Q: The target is a hotdog fold thioesterase from Arcobacter.

Target sequence: MEIWKKKFTLEEINESSKNTATENLEIVITKLTENSLEGQMPVNEKTCQPKGILHGGASALMIETLGSFAGYLAAPINDGIVGIEINANHIAGVKKGNYVRGVATPLHIGKTTHVWEVKIYENDTNKLCCAGRITLAVIKEQI

Starting minibinder: QPFLTMRMLKSLKEQIAEHIYDKAMKAWNANSSGKDKERLTAEYKRKMPRLEKMVARKARAIQ

In silico complex, binder last:
């Protein structure tokens, strides 16, 4: 039922974002369930495109971040992961001043590859604004 | 791949050691009869400090 092989607190996970692109966009991991990882990102001057709506690239970075962390936690305890492919379909805009919430869930947790789906919602309305996937390769004996 | 802080790395090393230890104990217990299990359990507990040290060394070397 629980898919996580590595155990870390949310505080430990978020501390690892210091001095990275994740911190620059203010992405924070907010929740782990038995089979999902959730994060949050503000729509602000750092994450907007010129017309004041969430930048598609910020959404893509969120997909990369949430999917990579979820895949890392689900990979065997001695193994790591590396990103192979990411895709994103941008469905609706989100205006500056709001937050988005991303939810990573597994489509496939395999011996050599993972596929994670990340859906991004506007936090207040639960409107789907982006849906994407990340494919990860499992790197054996990283630790 | 996510960056591991020093705190996370220490925690992960401990988790790896516990995982290897648990697998060894489960495999050992699965191969023991009731009375032999009690005897072999005592033997494993006596060897446990050495096993844990070996597992911790392996975890450190992977860094």

A: All structures and outcomes here are computed predictions, with no experimental test behind them.

Q: The first step mutates the binder with p.Gln1Tyr/p.Ile62Val. What happens?

A: Gln1, in the binder's opening loop, rests on target Tyr72, while Ile62, in its second helix, has no stable contact. The predicted effect is negative. The variant has no reliable binding pose, so contacts cannot explain why.

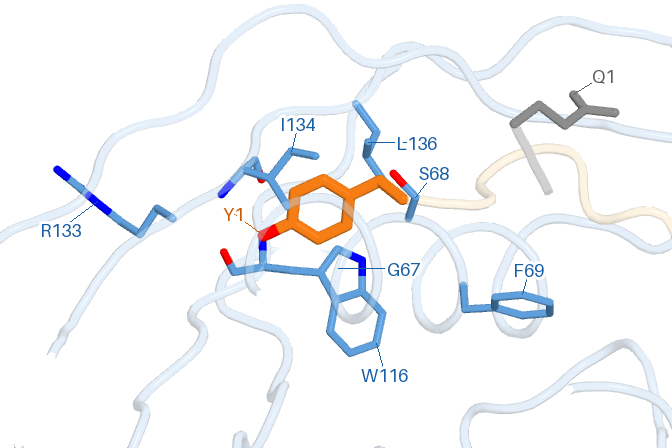
p.Gln1Tyr overlaid on the baseline pose near target Ser68, Phe69 and Trp116, with the old side chain gray, the new one orange and target residues blue. Here and below, any dashes link polar atoms that lie close in one sampled model; the discussion ignores those that don't recur across predictions.

Q: What about p.Glu18Lys/p.His19Tyr?

A: Both sit in the binder's first helix, where His19 lies against target Ile77 and Glu18 has no lasting partner. The pair scores below the baseline, still the starting design. Its placement is uncertain; perhaps tyrosine fits less well beside Ile77.

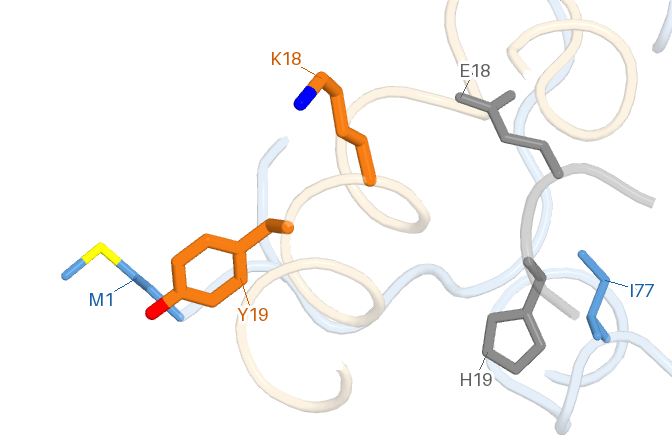
p.Glu18Lys/p.His19Tyr on the baseline pose, with target Met1 and Ile77.

Q: And p.His19Tyr/p.Ile62Leu?

A: This again replaces the histidine touching target Ile77, along with the unengaged Ile62. It is expected to hurt, and no clear pose emerges. The two losses cast suspicion on binder Tyr19, though neither isolates it.

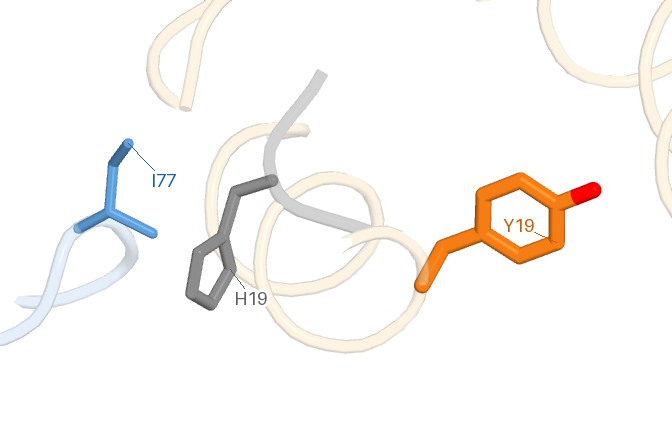
p.His19Tyr on the baseline pose, beside target Ile77.

Q: How does p.Gln1Tyr/p.Leu12Glu fare?

A: Binder Gln1 touches target Tyr72, and Leu12, in the first helix, nestles among target Lys6, Phe8 and Ile143. The variant scores below the baseline and cannot be placed reliably. Burying glutamate's charge against those largely nonpolar surfaces may be costly.

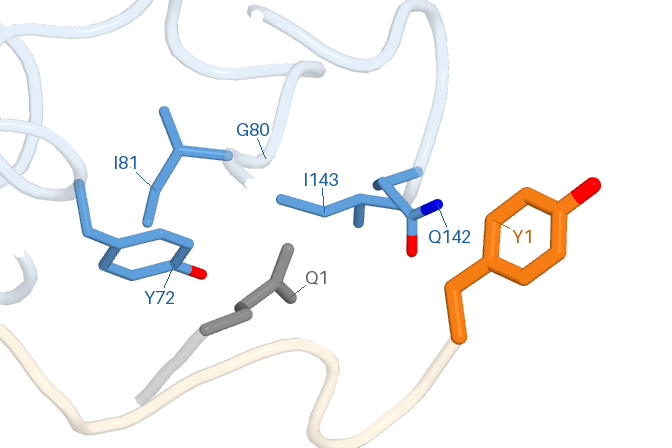
p.Gln1Tyr on the baseline pose, near target Tyr72, Ile81 and Ile143.

Q: What does p.Arg7Tyr/p.Leu12Phe do?

A: Arg7, in the binder's first helix, forms a salt bridge with target Glu12, while Leu12 covers the patch around target Phe8. The predicted effect is negative, with the new contacts unresolved. Tyrosine cannot keep a salt bridge, which may contribute.

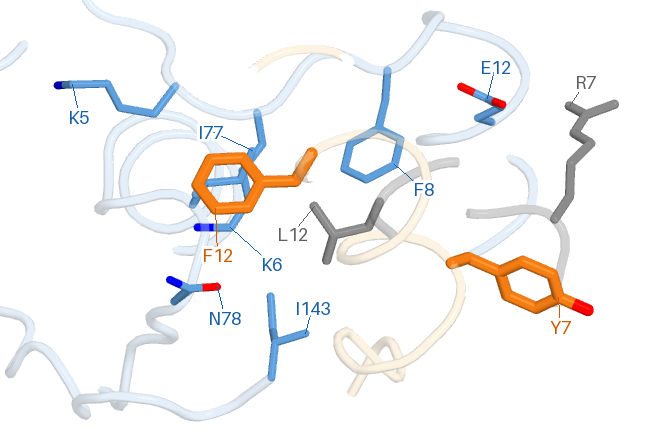
p.Arg7Tyr/p.Leu12Phe on the baseline pose, with target Lys6, Phe8 and Glu12.

Q: And p.Gln1Arg/p.Gln15Tyr?

A: Binder Gln1 meets target Tyr72. Gln15, in the first helix, leans on target Lys7 and hydrogen-bonds to its backbone. Replacing them is expected to hurt. There is no dependable pose, but a rigid ring might struggle to reproduce the flexible amide's bond.

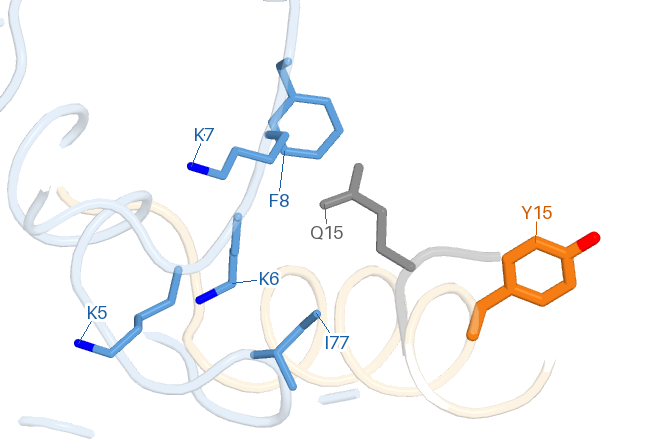
p.Gln15Tyr on the baseline pose, near target Lys6, Lys7 and Phe8.

Q: What comes of p.Arg7Leu/p.Ile62Met?

A: Of these binder residues, only Arg7 has a steady partner, target Glu12. The result scores below the baseline, with its position unsettled. Losing a positive charge next to an acidic residue is again a plausible cause.

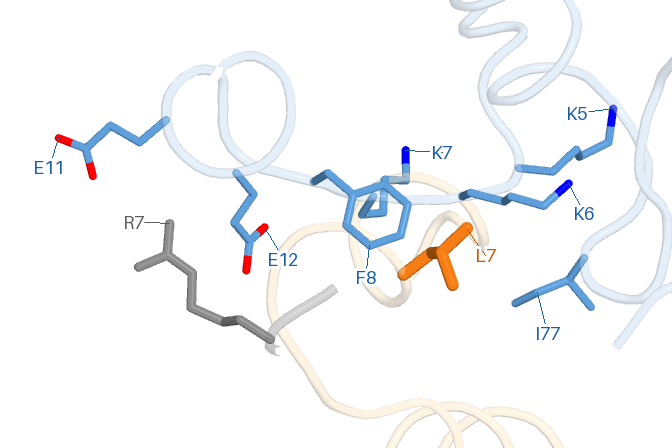
p.Arg7Leu on the baseline pose, with target Phe8, Glu11 and Glu12.

Q: How about p.Leu12Asn/p.Gln15Leu?

A: Binder Leu12 supplies nonpolar contact around target Phe8, and Gln15 bonds to the backbone of target Lys7. The predicted effect is negative. No trustworthy pose shows why, but asparagine offers less greasy surface and leucine's side chain cannot hydrogen-bond.

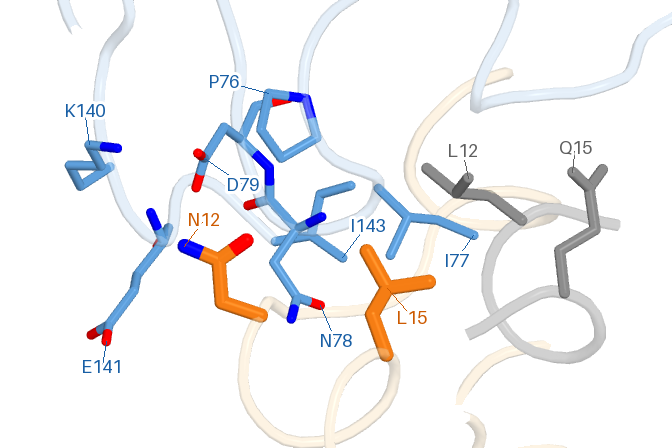
p.Leu12Asn/p.Gln15Leu on the baseline pose, near target Ile77, Asn78 and Ile143.

Q: What happens with p.Pro2Lys/p.Phe3Tyr?

A: In the binder's opening loop, Pro2 tucks against target Phe69, Tyr72 and Ile81, while Phe3 just grazes target Ser16. These mutations are expected to hurt, and they leave the pose uncertain. A compact proline ring probably suits that hydrophobic cluster better than a long, charged lysine.

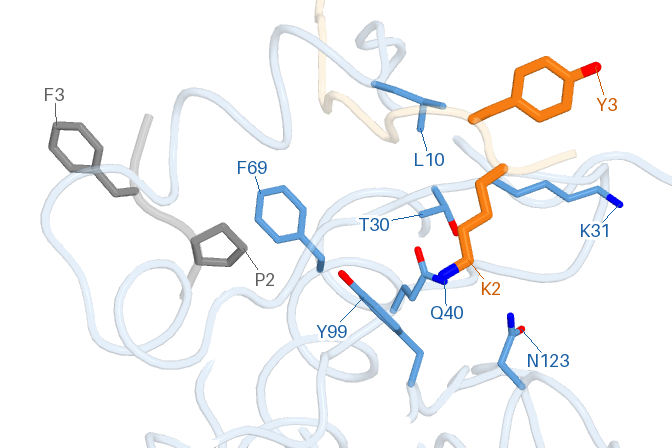
p.Pro2Lys/p.Phe3Tyr on the baseline pose, with target Leu10, Phe69 and Tyr99.

Q: And p.Arg7Tyr/p.Gln15Met?

A: Binder Arg7 pairs with target Glu12, and Gln15 holds the backbone of target Lys7. This combination scores below the baseline. Its contacts cannot be read reliably, though it likely gives up both polar links.

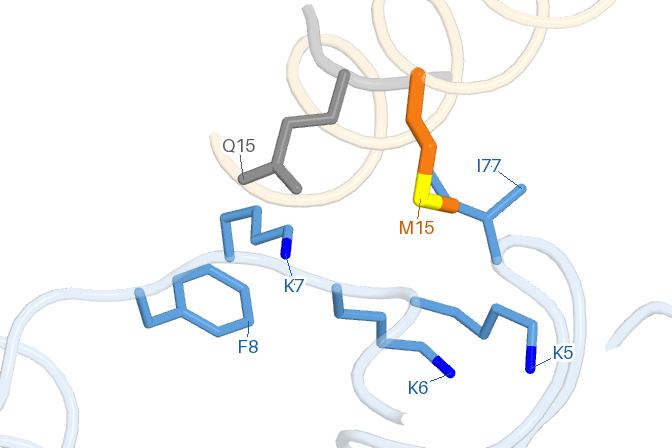
p.Gln15Met on the baseline pose, near target Lys7, Phe8 and Ile77.

Q: What is the effect of p.Leu12Ala/p.Ile62Met?

A: Binder Leu12 touches target Lys6, Phe8 and Ile143, whereas Ile62 has no regular contact. The predicted effect is negative, without a settled pose. Alanine may be too short to reach the surface that leucine covers.

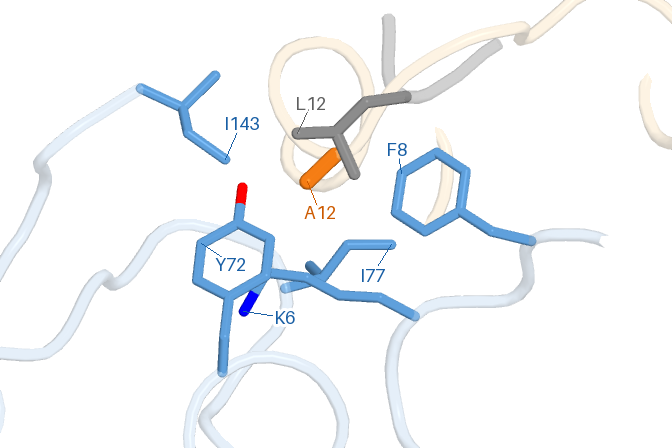
p.Leu12Ala on the baseline pose, with target Lys6, Phe8 and Ile143.

Q: How does p.Phe3Trp/p.Leu4Met/p.Leu12Phe compare?

A: In the binder's loop, Phe3 brushes target Ser16 and Leu4 lies on target Tyr72; the helical Leu12 meets the patch around target Phe8. The trio is expected to hurt and yields no firm pose. Both variants with binder Phe12 lose, but their other mutations could be responsible.

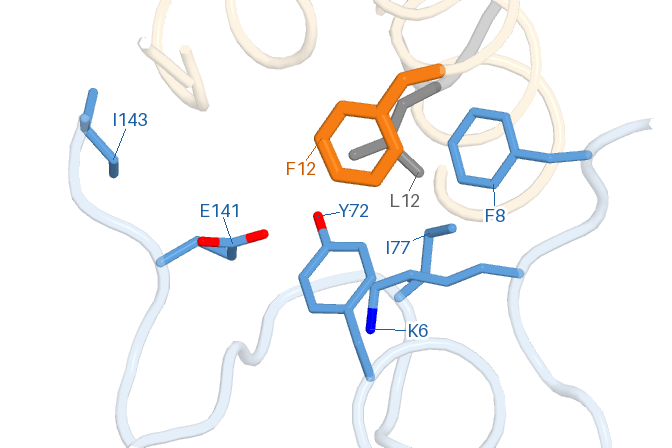
p.Leu12Phe among target Lys6, Phe8, Tyr72 and Ile77.

Q: What about p.Ser11Asp/p.Leu12Arg?

A: Ser11, in the binder's first helix, only skims target Lys7, Phe8 and Glu12, while Leu12 sits against target Lys6, Phe8 and Ile143. The variant scores below the baseline, which remains the starting design. Its pose is unclear, but like charges might repel: aspartate near target Glu12, and arginine near target Lys6.

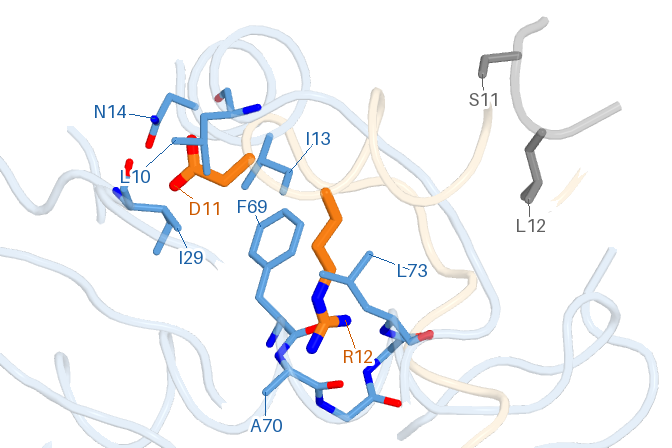
p.Ser11Asp/p.Leu12Arg on the baseline pose, near target Ile13, Phe69 and Tyr72.

Q: And p.Leu12Trp/p.Ile16Leu?

A: Binder Leu12 has those same three partners, and Ile16, a helical turn along, touches target Ile77 and Ile143. The predicted effect is positive, making this the new baseline.

Trp12 keeps target Lys6 and Phe8, gives up Ile143 and hydrogen-bonds to the backbone of Ile77. Leu16 retains both of isoleucine's partners. Elsewhere, binder Ser11 settles on target Phe8, binder Lys47 meets target Ile143, and binder Lys58 forms a salt bridge with target Glu141. Tryptophan may work by combining a nonpolar face with a ring NH donor that phenylalanine lacks, though neither mutation is tested alone.

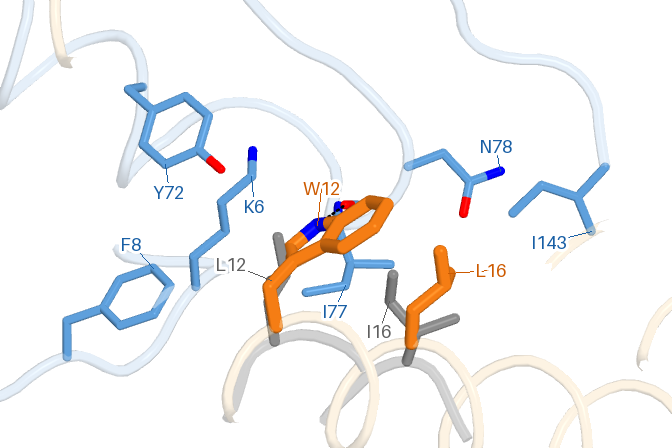
p.Leu12Trp/p.Ile16Leu with target Lys6, Phe8, Ile77 and Ile143.

Q: From that baseline, what does p.Leu16Ile/p.Ala24Phe do?

A: Binder Leu16 touches target Ile77 and Ile143, while Ala24, further along the first helix, has no stable contact. The pair is expected to help, and both mutations carry forward.

The restored Ile16 keeps those partners and adds target Asn78, while Phe24 makes no lasting contact. Binder Trp12 gains target Tyr72 and Asp79. Target Ile143 gains a backbone hydrogen bond with binder Lys47 but loses binder Met54. Isoleucine's branching may fit better here, or Phe24 may influence how the binder's helices sit; the two cannot be separated.

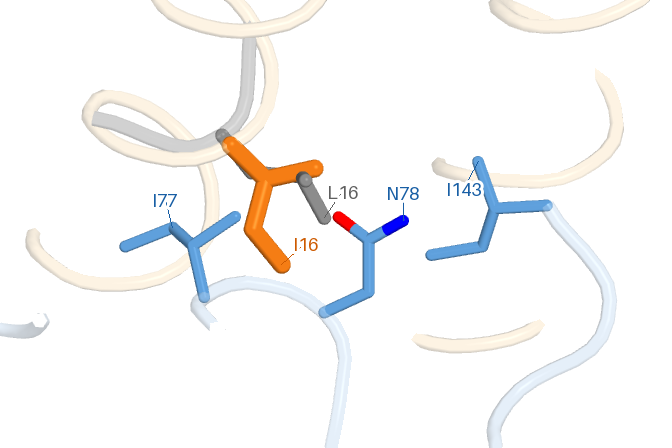
p.Leu16Ile beside target Ile77, Asn78 and Ile143.

Q: What happens with p.Trp12Leu/p.Glu18Lys/p.Pro49Glu?

A: Binder Trp12 now touches target Lys6, Tyr72 and Asp79 and bonds to the backbone of Ile77. Neither Glu18 nor Pro49, in the binder's second helix, steadily engages the target. This variant scores above the baseline and replaces it.

Leu12 rests on target Lys6 and Phe8, while Lys18 and Glu49 find no regular partners. Binder Ile16 loses target Asn78 and Ile143, and binder Lys47 loses its hydrogen bond, so the contacts do not explain the gain. Removing a proline may steady the second helix, since proline cannot donate a backbone hydrogen bond. Lys18 also appears in a losing pair, leaving its role unclear.

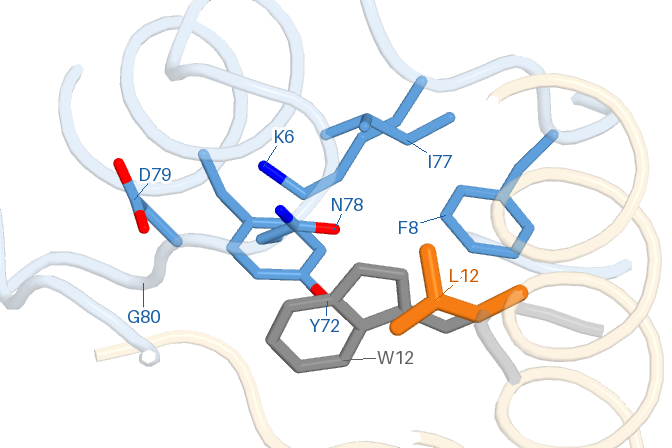
p.Trp12Leu among target Lys6, Phe8, Tyr72, Ile77 and Asp79.

Q: Which design is best overall?

A: The one from that step, which scores far above the start and has a confidently predicted interface: QPFLTMRMLKSLKEQIAKHIYDKFMKAWNANSSGKDKERLTAEYKRKMERLEKMVARKARAIQ

Binder positions 12 and 16 are back to their original residues, so the net change is p.Glu18Lys/p.Ala24Phe/p.Pro49Glu. None of the three steadily touches the target, which suggests an indirect benefit through the binder's own structure.

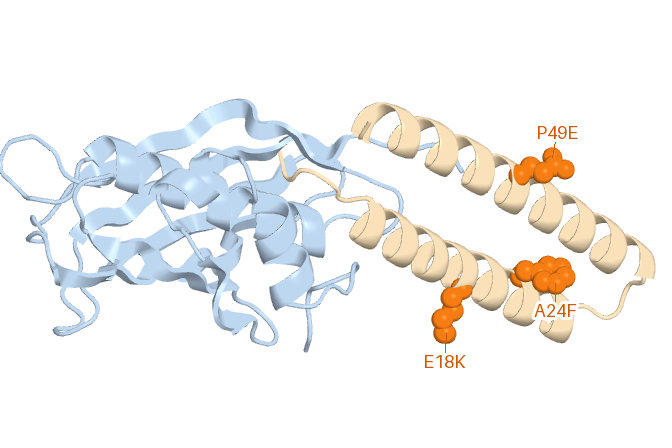
The final complex, with the target pale blue, the binder pale orange and the side chains changed by p.Glu18Lys/p.Ala24Phe/p.Pro49Glu as orange spheres.

Q: What does this target want from a binder?

A: The predictions favor nonpolar side chains in the opening loop, with Pro2 against target Ser68, Phe69, Tyr72 and Ile81, and Leu4 on target Tyr72. Beside them, binder Gln1 meets target Ile81, and Thr5 meets target Glu15 and Ser16.

In the first helix, they favor a positive Arg7 facing target Glu11, Glu12 and Glu15, and hydrophobic Met8 and Leu12 with a small Ser11 around target Phe8. Tryptophan also appears acceptable at position 12. Binder Gln15 provides an amide for the backbone of target Lys7, while Ile16 and His19 cover target Ile77.

The second helix contributes long side chains: Lys47, Arg50 and Leu51 against target Ile143, and Met54 and the salt-bridging Arg57 at target Glu141.

Because every step combines mutations, the cautions are tentative. The predictions lean against replacing binder Pro2, Arg7, Gln15 or His19, and against charged or small residues at position 12. They favor keeping that binding face while refining positions outside it, such as a proline within a helix.